User: What surface of the target does this binder cover?

Model: It covers a largely hydrophobic helical face, edged with polar and charged groups, in the C-terminal part of phage regulatory protein CII (CP76) from Rhodanobacteraceae. The 93-residue minibinder lays its first and third helices against it. All structures and binding effects here come from prediction, not experiment.

User: These are the sequences.

Target: MNVVDAAHATVHDYPGGAETLALRLGLQAGILRHKVNPTYDRNHLTLAEADRLMGITGDVRILHALAASHGFALTPLDQVAQQKEDDVTALVLELVERSGGLAGTVRESLADGVITHSESKDTSHAGHLVQDIVVRLVAAIARKVRRQ

Starting binder: SNTKLAEALAEALLEFIEKFVEILLELDDNEDSARTVIEKVEEATEKYEEKMEKLVEKSGSDDSDILQIAAQLIQFIRQINQIVVAALEKALN

The predicted pose of the binder on its target:
Amino acid sequence: MNVVDAAHATVHDYPGGAETLALRLGLQAGILRHKVNPTYDRNHLTLAEADRLMGITGDVRILHALAASHGFALTPLDQVAQQKEDDVTALVLELVERSGGLAGTVRESLADGVITHSESKDTSHAGHLVQDIVVRLVAAIARKVRRQ
Amino acid sequence: SNTKLAEALAEALLEFIEKFVEILLELDDNEDSARTVIEKVEEATEKYEEKMEKLVEKSGSDDSDILQIAAQLIQFIRQINQIVVAALEKALN
Repeated sequence: MNVVDAAHATVHDYPGGAETLALRLGLQAGILRHKVNPTYDRNHLTLAEADRLMGITGDVRILHALAASHGFALTPLDQVAQQKEDDVTALVLELVERSGGLAGTVRESLADGVITHSESKDTSHAGHLVQDIVVRLVAAIARKVRRQ
Repeated sequence: SNTKLAEALAEALLEFIEKFVEILLELDDNEDSARTVIEKVEEATEKYEEKMEKLVEKSGSDDSDILQIAAQLIQFIRQINQIVVAALEKALN
């Protein structure tokens, strides 16, 4: 997902959509829709608007998309840990564990037949945890290949 | 039903991850070049995106929440592909 697609999804997925979010951003709804429309090249979110959008919604897919396009992943501050030794086997095991968590959020979202905004954010958060470990795994393998 | 679709999507996600790990380990074992690994991840990404799209179509679901989760999973797979391409090209060039 590129940054524009992430912005579009953020606005689309928020309760009330562009109508609600535009008011909080100080924009007209039509303008916000154009700014996040992947097919429109004339209108773009400013950095400040993207930052406020993430702050208002609590949805940081825009930030993850930007980081991923540059070969980075994000770790929430409450999950910051010391740099771990790059061990491909350990990273594979962590990837499997986090992937199971993501699959679990998909299954849990259907347990009561209703998916809330909170449950959608849980799936997105679980996905970001998997992406973080993918970045670390690929980097560890690339470093080993370069040393050989 | 929606429960059946969610199980199928969760299983497809885990199958993609298993295939993805298998492909990356071919690079780690020096069995494939970085370019070959990128191509294989791209092929797996396309396969599992199509599989998830077909699962949604076959289900006939019009539940917007289920469709949103399916879209999130498809975008997740695409983002993994982007991460691999960016990281491998940067690390090996």

Each step modifies the current lead, initially this binder. How does Ile83→Trp rank against it?

Model: Below it in predicted binding. Ile83, on helix 3, rests against the target's Gln131 and Val135. With tryptophan, no reliable complex emerges, suggesting that the indole is too bulky here.

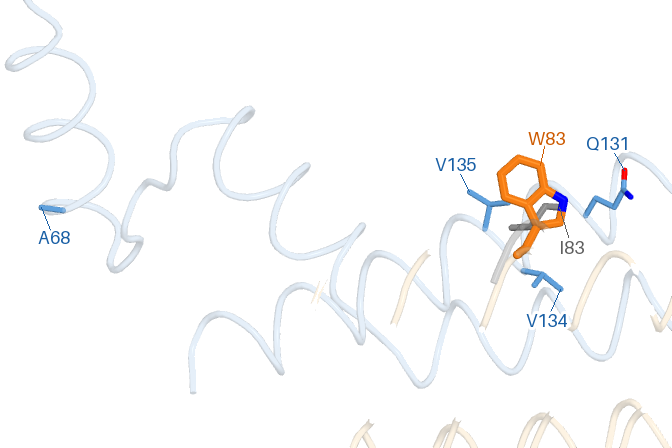
Ile83→Trp near target Gln131 and Val135, with the old side chain gray, the new one orange and target residues blue. In every panel, a dashed line is a polar contact in that particular model; the description keeps to bonds found in a majority of the models.

User: Is Gln79→Tyr affinity-enhancing, affinity-reducing or neutral?

Model: Strongly affinity-reducing, as modelled. Gln79, one turn earlier, hydrogen-bonds to the target's Gln131. The variant cannot be placed with confidence; a rigid phenol probably cannot reproduce that pairing of amides.

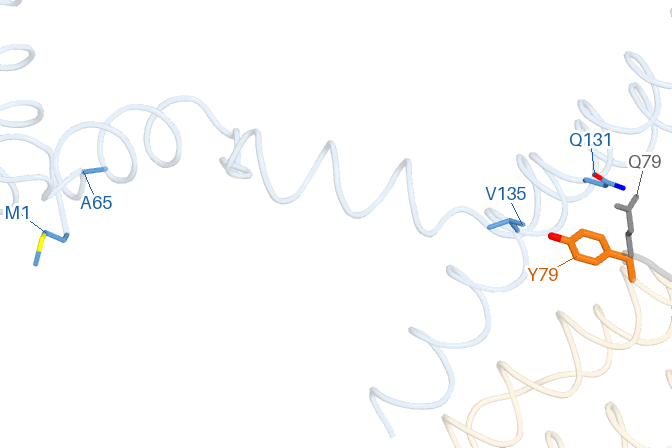
Gln79→Tyr with target Gln131 and Val135.

User: Briefly, Asp28→Glu and binding?

Model: It improves predicted binding and becomes the current lead. Asp28, on helix 1, touches the target's Ile141 and forms a salt bridge with Lys144. Glutamate keeps both and also packs against target Val88 and Lys144. Its extra methylene seems to add contact without sacrificing the charge pair.

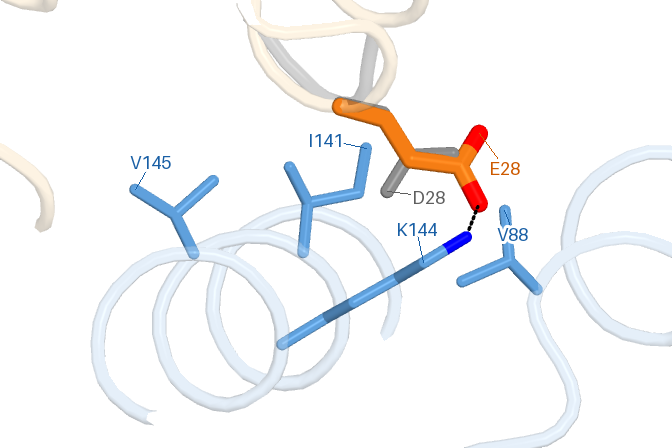
Asp28→Glu with target Val88, Ile141 and Lys144.

User: Does Leu14→Tyr bind less well than the current lead?

Model: Yes, less well in the prediction, so leucine stays. Leu14, midway along helix 1, covers the target's Ser99 and Ala103. Tyrosine keeps Ala103 but trades Ser99 for Gly100. The long ring may fit these small residues less snugly.

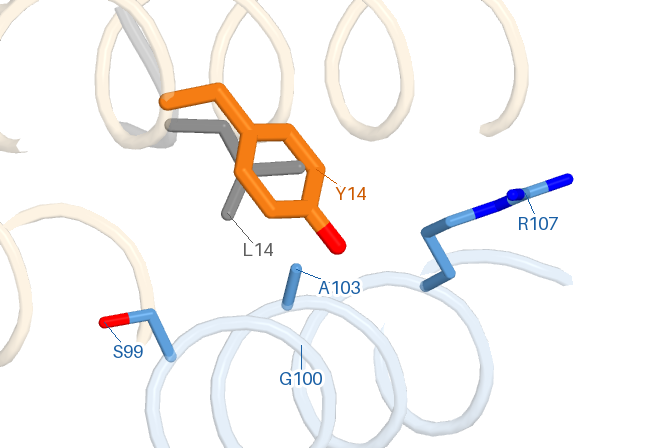
Leu14→Tyr with target Ser99, Gly100 and Ala103.

User: Is binding worse or better with Glu28→Lys?

Model: It is predicted to be worse. Lysine still lies against the target's Val88, Ile141 and Lys144, but the salt bridge disappears and two positive groups become neighbours. Since the packing partners are unchanged, charge is the likely cause. Glu28 stays.

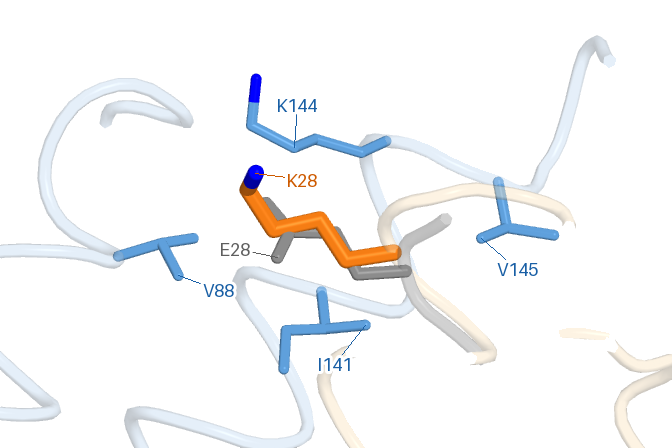
Glu28→Lys with target Val88, Ile141 and Lys144.

User: Does Asn2→Leu bind more tightly or more loosely?

Model: More loosely, as computed, so it is dropped. Asn2, at the start of helix 1, only grazes the target's Leu110. Leucine brushes both Leu110 and Gly113. These marginal contacts do not explain the loss.

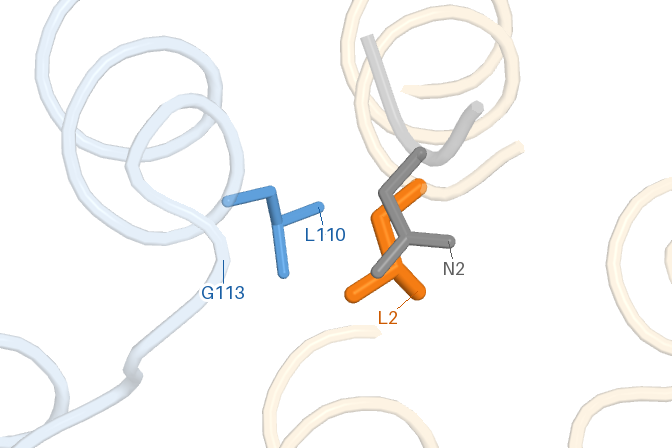
Asn2→Leu with target Leu110 and Gly113.

User: Where does Gln72→Gly together with Ala91→Lys rank?

Model: Far below the current lead in predicted binding. On helix 3, Gln72 hydrogen-bonds to the target's Ser120, while Ala91 lightly touches Ala142 and Arg146. The variant has no dependable docked position. Glycine removes the bonding group and may loosen the helix, and lysine may repel Arg146, but the effects cannot be separated.

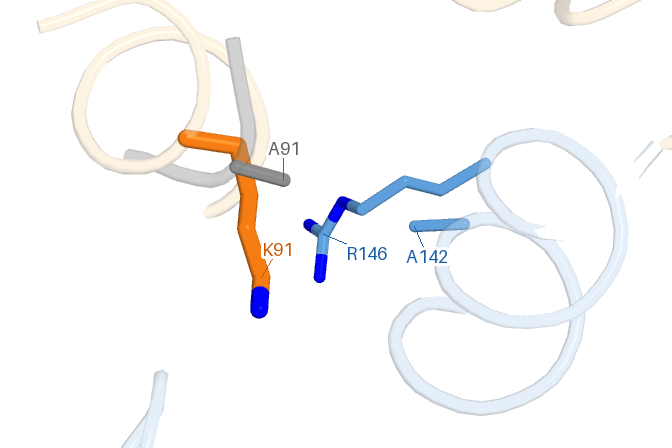
Ala91→Lys with target Ala142 and Arg146.

User: How would you classify Gln72→Leu alone?

Model: As affinity-reducing in the prediction. Leucine cannot make the hydrogen bond to target Ser120, and only skims that residue and Ser124. These serines appear to suit a polar partner, so Gln72 stays.

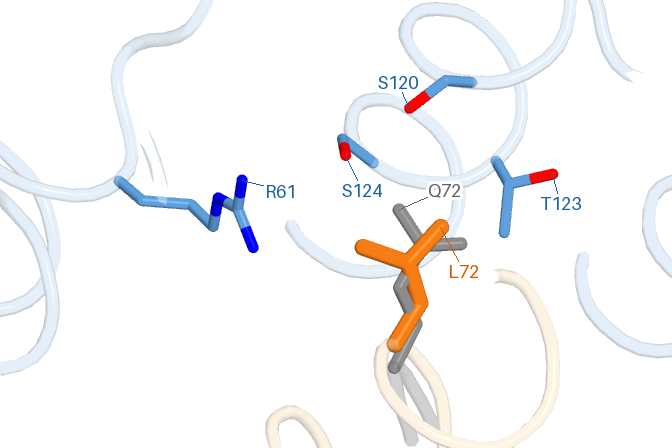
Gln72→Leu with target Ser120, Thr123 and Ser124.

User: What does Glu28→Phe do to binding?

Model: It greatly impairs predicted binding, leaving the arrangement of the complex uncertain. Phenylalanine cannot replace the salt bridge to target Lys144. It also fares worse than lysine, so the ring may additionally fit poorly beside target Val88 and Ile141.

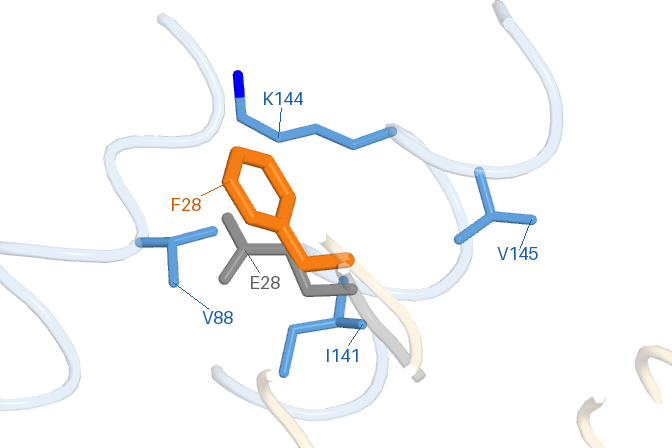
Glu28→Phe with target Val88, Ile141 and Lys144.

User: Does Gln82→Tyr weaken binding?

Model: No, it is expected to bind about as well, and the current lead stands. Gln82, on helix 3, has only a glancing contact with the target's Ala68, and tyrosine finds no lasting partner. The position seems too peripheral to matter much.

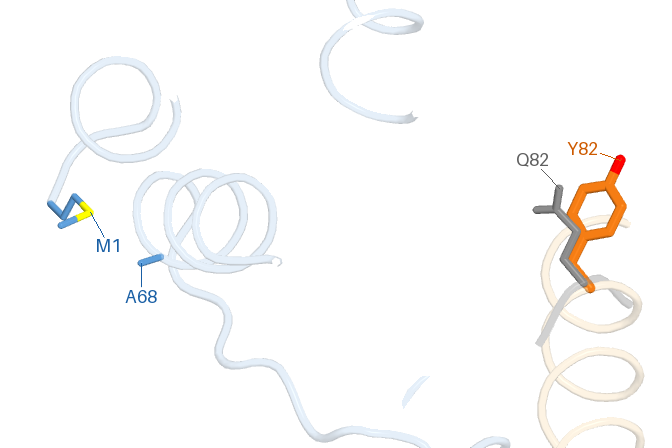
Gln82→Tyr with target Met1 and Ala68.

User: Is Leu24→Arg better or worse?

Model: Much worse in predicted binding. Leu24, on helix 1, nestles against the target's Leu137 and Val138. Arginine yields no trustworthy complex, plausibly because burying a charge among hydrocarbon side chains is costly.

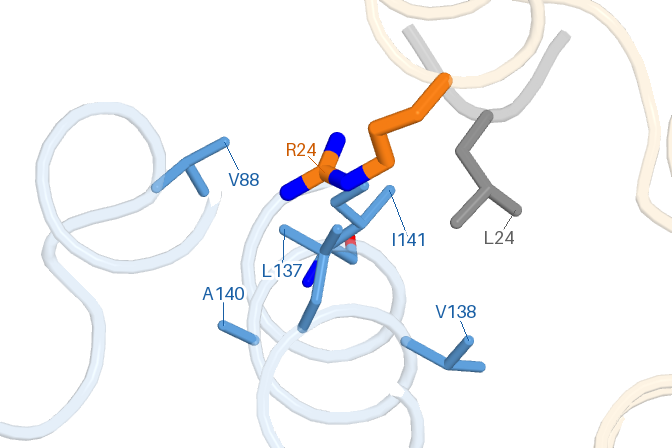
Leu24→Arg, laid onto the earlier design's pose, with target Leu137, Val138 and Ile141.

User: Is binding tighter or looser with Val21→Ile?

Model: Tighter, as modelled, and this becomes the current lead, with Glu28 retained. Val21, on helix 1, contacts the target's Val92. Isoleucine keeps that contact and also reaches Leu95. One added carbon probably fills spare hydrophobic space while preserving the branched shape.

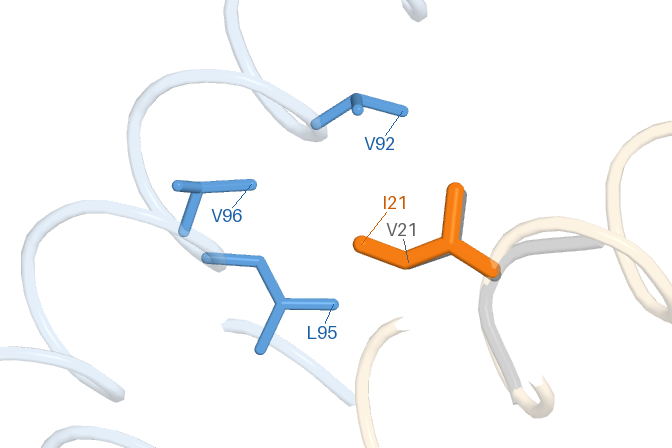
Val21→Ile with target Val92, Leu95 and Val96.

User: How does Asn2→Asp with Ala91→Tyr rank?

Model: Level with the current lead in the prediction, so neither is kept. Aspartate grazes target Leu110 just as asparagine does. At the end of helix 3, tyrosine turns a faint touch on target Ala142 into packing against Ala139 and Ala142. The pair alone cannot show whether the effects are small or cancel.

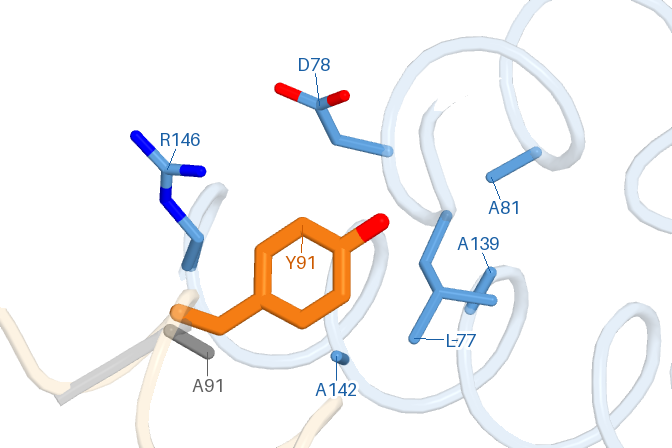
Ala91→Tyr with target Ala139, Ala142 and Arg146.

User: Which class does Ala91→Tyr fall into by itself?

Model: Neutral for predicted affinity, so Ala91 stays. The ring again lies on target Ala139 and Ala142, and there is a backbone hydrogen bond to Arg146. Added contact at this edge brings no evident gain, which suggests Asn2→Asp also has little effect.

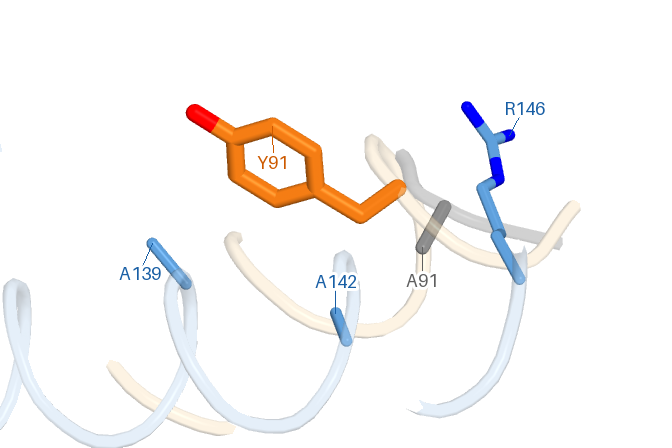
Ala91→Tyr, with the old binder laid onto the new pose, beside target Ala139, Ala142 and Arg146.

User: What is the effect of Ala6→Leu?

Model: It sharply impairs predicted binding and is discarded. Ala6, early in helix 1, sits against the target's Leu110. Leucine reaches target Val106 and Ser109 as well, but its neighbours rearrange. The binder's Ile66 and Ile69 lose Leu110, Ile66 moves onto target Ile115, and binder Thr3 picks up Leu110. The larger side chain apparently crowds helix 3 away from its partner.

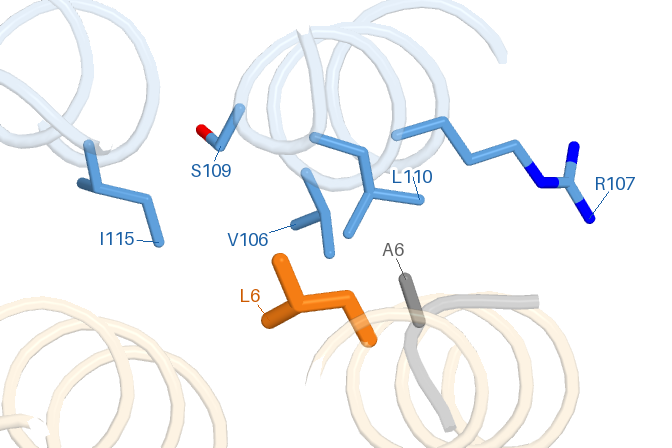
Ala6→Leu with target Val106, Ser109, Leu110 and Ile115.

User: Does Phe76→Ile with Gln79→Asn bind less well than the current lead?

Model: No, it is predicted to bind better, and both substitutions are kept. On helix 3, Phe76 contacts the target's Leu102, Gly127 and Gln131; isoleucine retains the first two. Asn79 preserves the hydrogen bond to Gln131 and now packs against it too. The binder's Leu73 also gains target Leu102, and Ile83 gains target Val134. Smaller side chains may let the helix settle closer, though neither substitution can be credited alone.

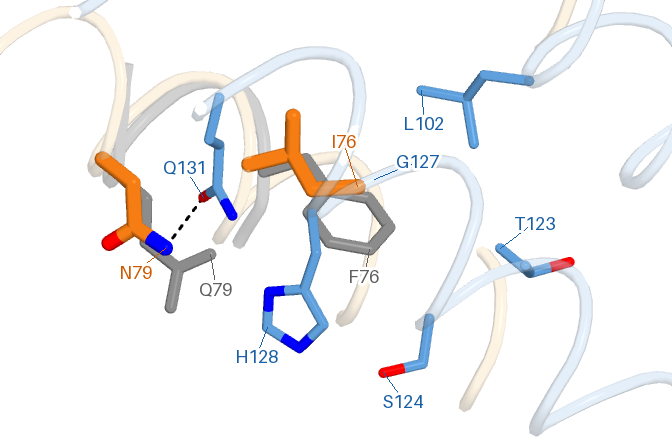
Phe76→Ile and Gln79→Asn with target Leu102, Gly127 and Gln131.

User: Which design is best overall?

Model: The one combining Val21→Ile, Asp28→Glu, Phe76→Ile and Gln79→Asn. Its predicted binding is far better than the starting binder's, and its interface is modelled with confidence.

Final binder: SNTKLAEALAEALLEFIEKFIEILLELEDNEDSARTVIEKVEEATEKYEEKMEKLVEKSGSDDSDILQIAAQLIQIIRNINQIVVAALEKALN

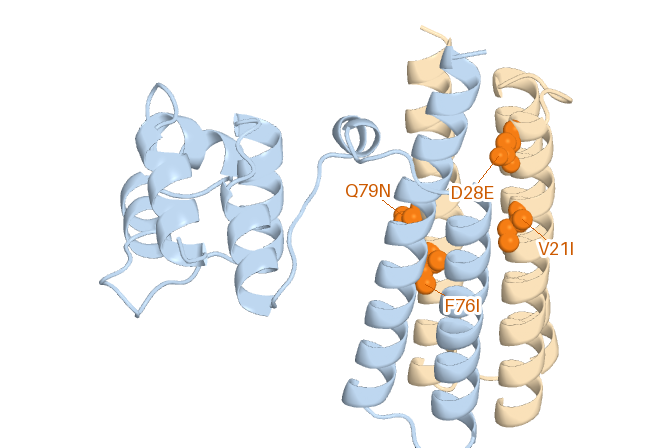
The final complex, with the target pale blue, the binder pale orange and side chains that differ from the start as orange spheres.

User: What does this target want from a binder?

Model: The predictions favor a closely fitted hydrophobic core. On helix 1, that means Leu14 over target Ser99 and Ala103, Ile21 against Val92 and Leu95, Leu24 against Leu137 and Val138, and a small Ala6 beside Leu110. The binder's Leu13, Ile17 and Phe20 add packing, though no step varies them. On helix 3, Ile66, Ile69, Leu73, Ile76, Ile80 and Ile83 form a matching aliphatic strip.

Around that core, the predictions favor specific polar partners: Glu28 for target Lys144, Gln72 for target Ser120, and an amide at position 79 for target Gln131, best seen as Asn79 alongside Ile76. The binder's Glu7 also pairs with target Arg107, an untested salt bridge.

They disfavor the aromatic rings tried at binder positions 14, 28, 79 and 83, extra bulk at 6, positive charge at 24 or 28, and leucine at 2 or 72. Tyrosine at 82 or 91 is tolerated without benefit. Additional contacts appear useful only where they leave the neighbouring packing and polar bonds intact.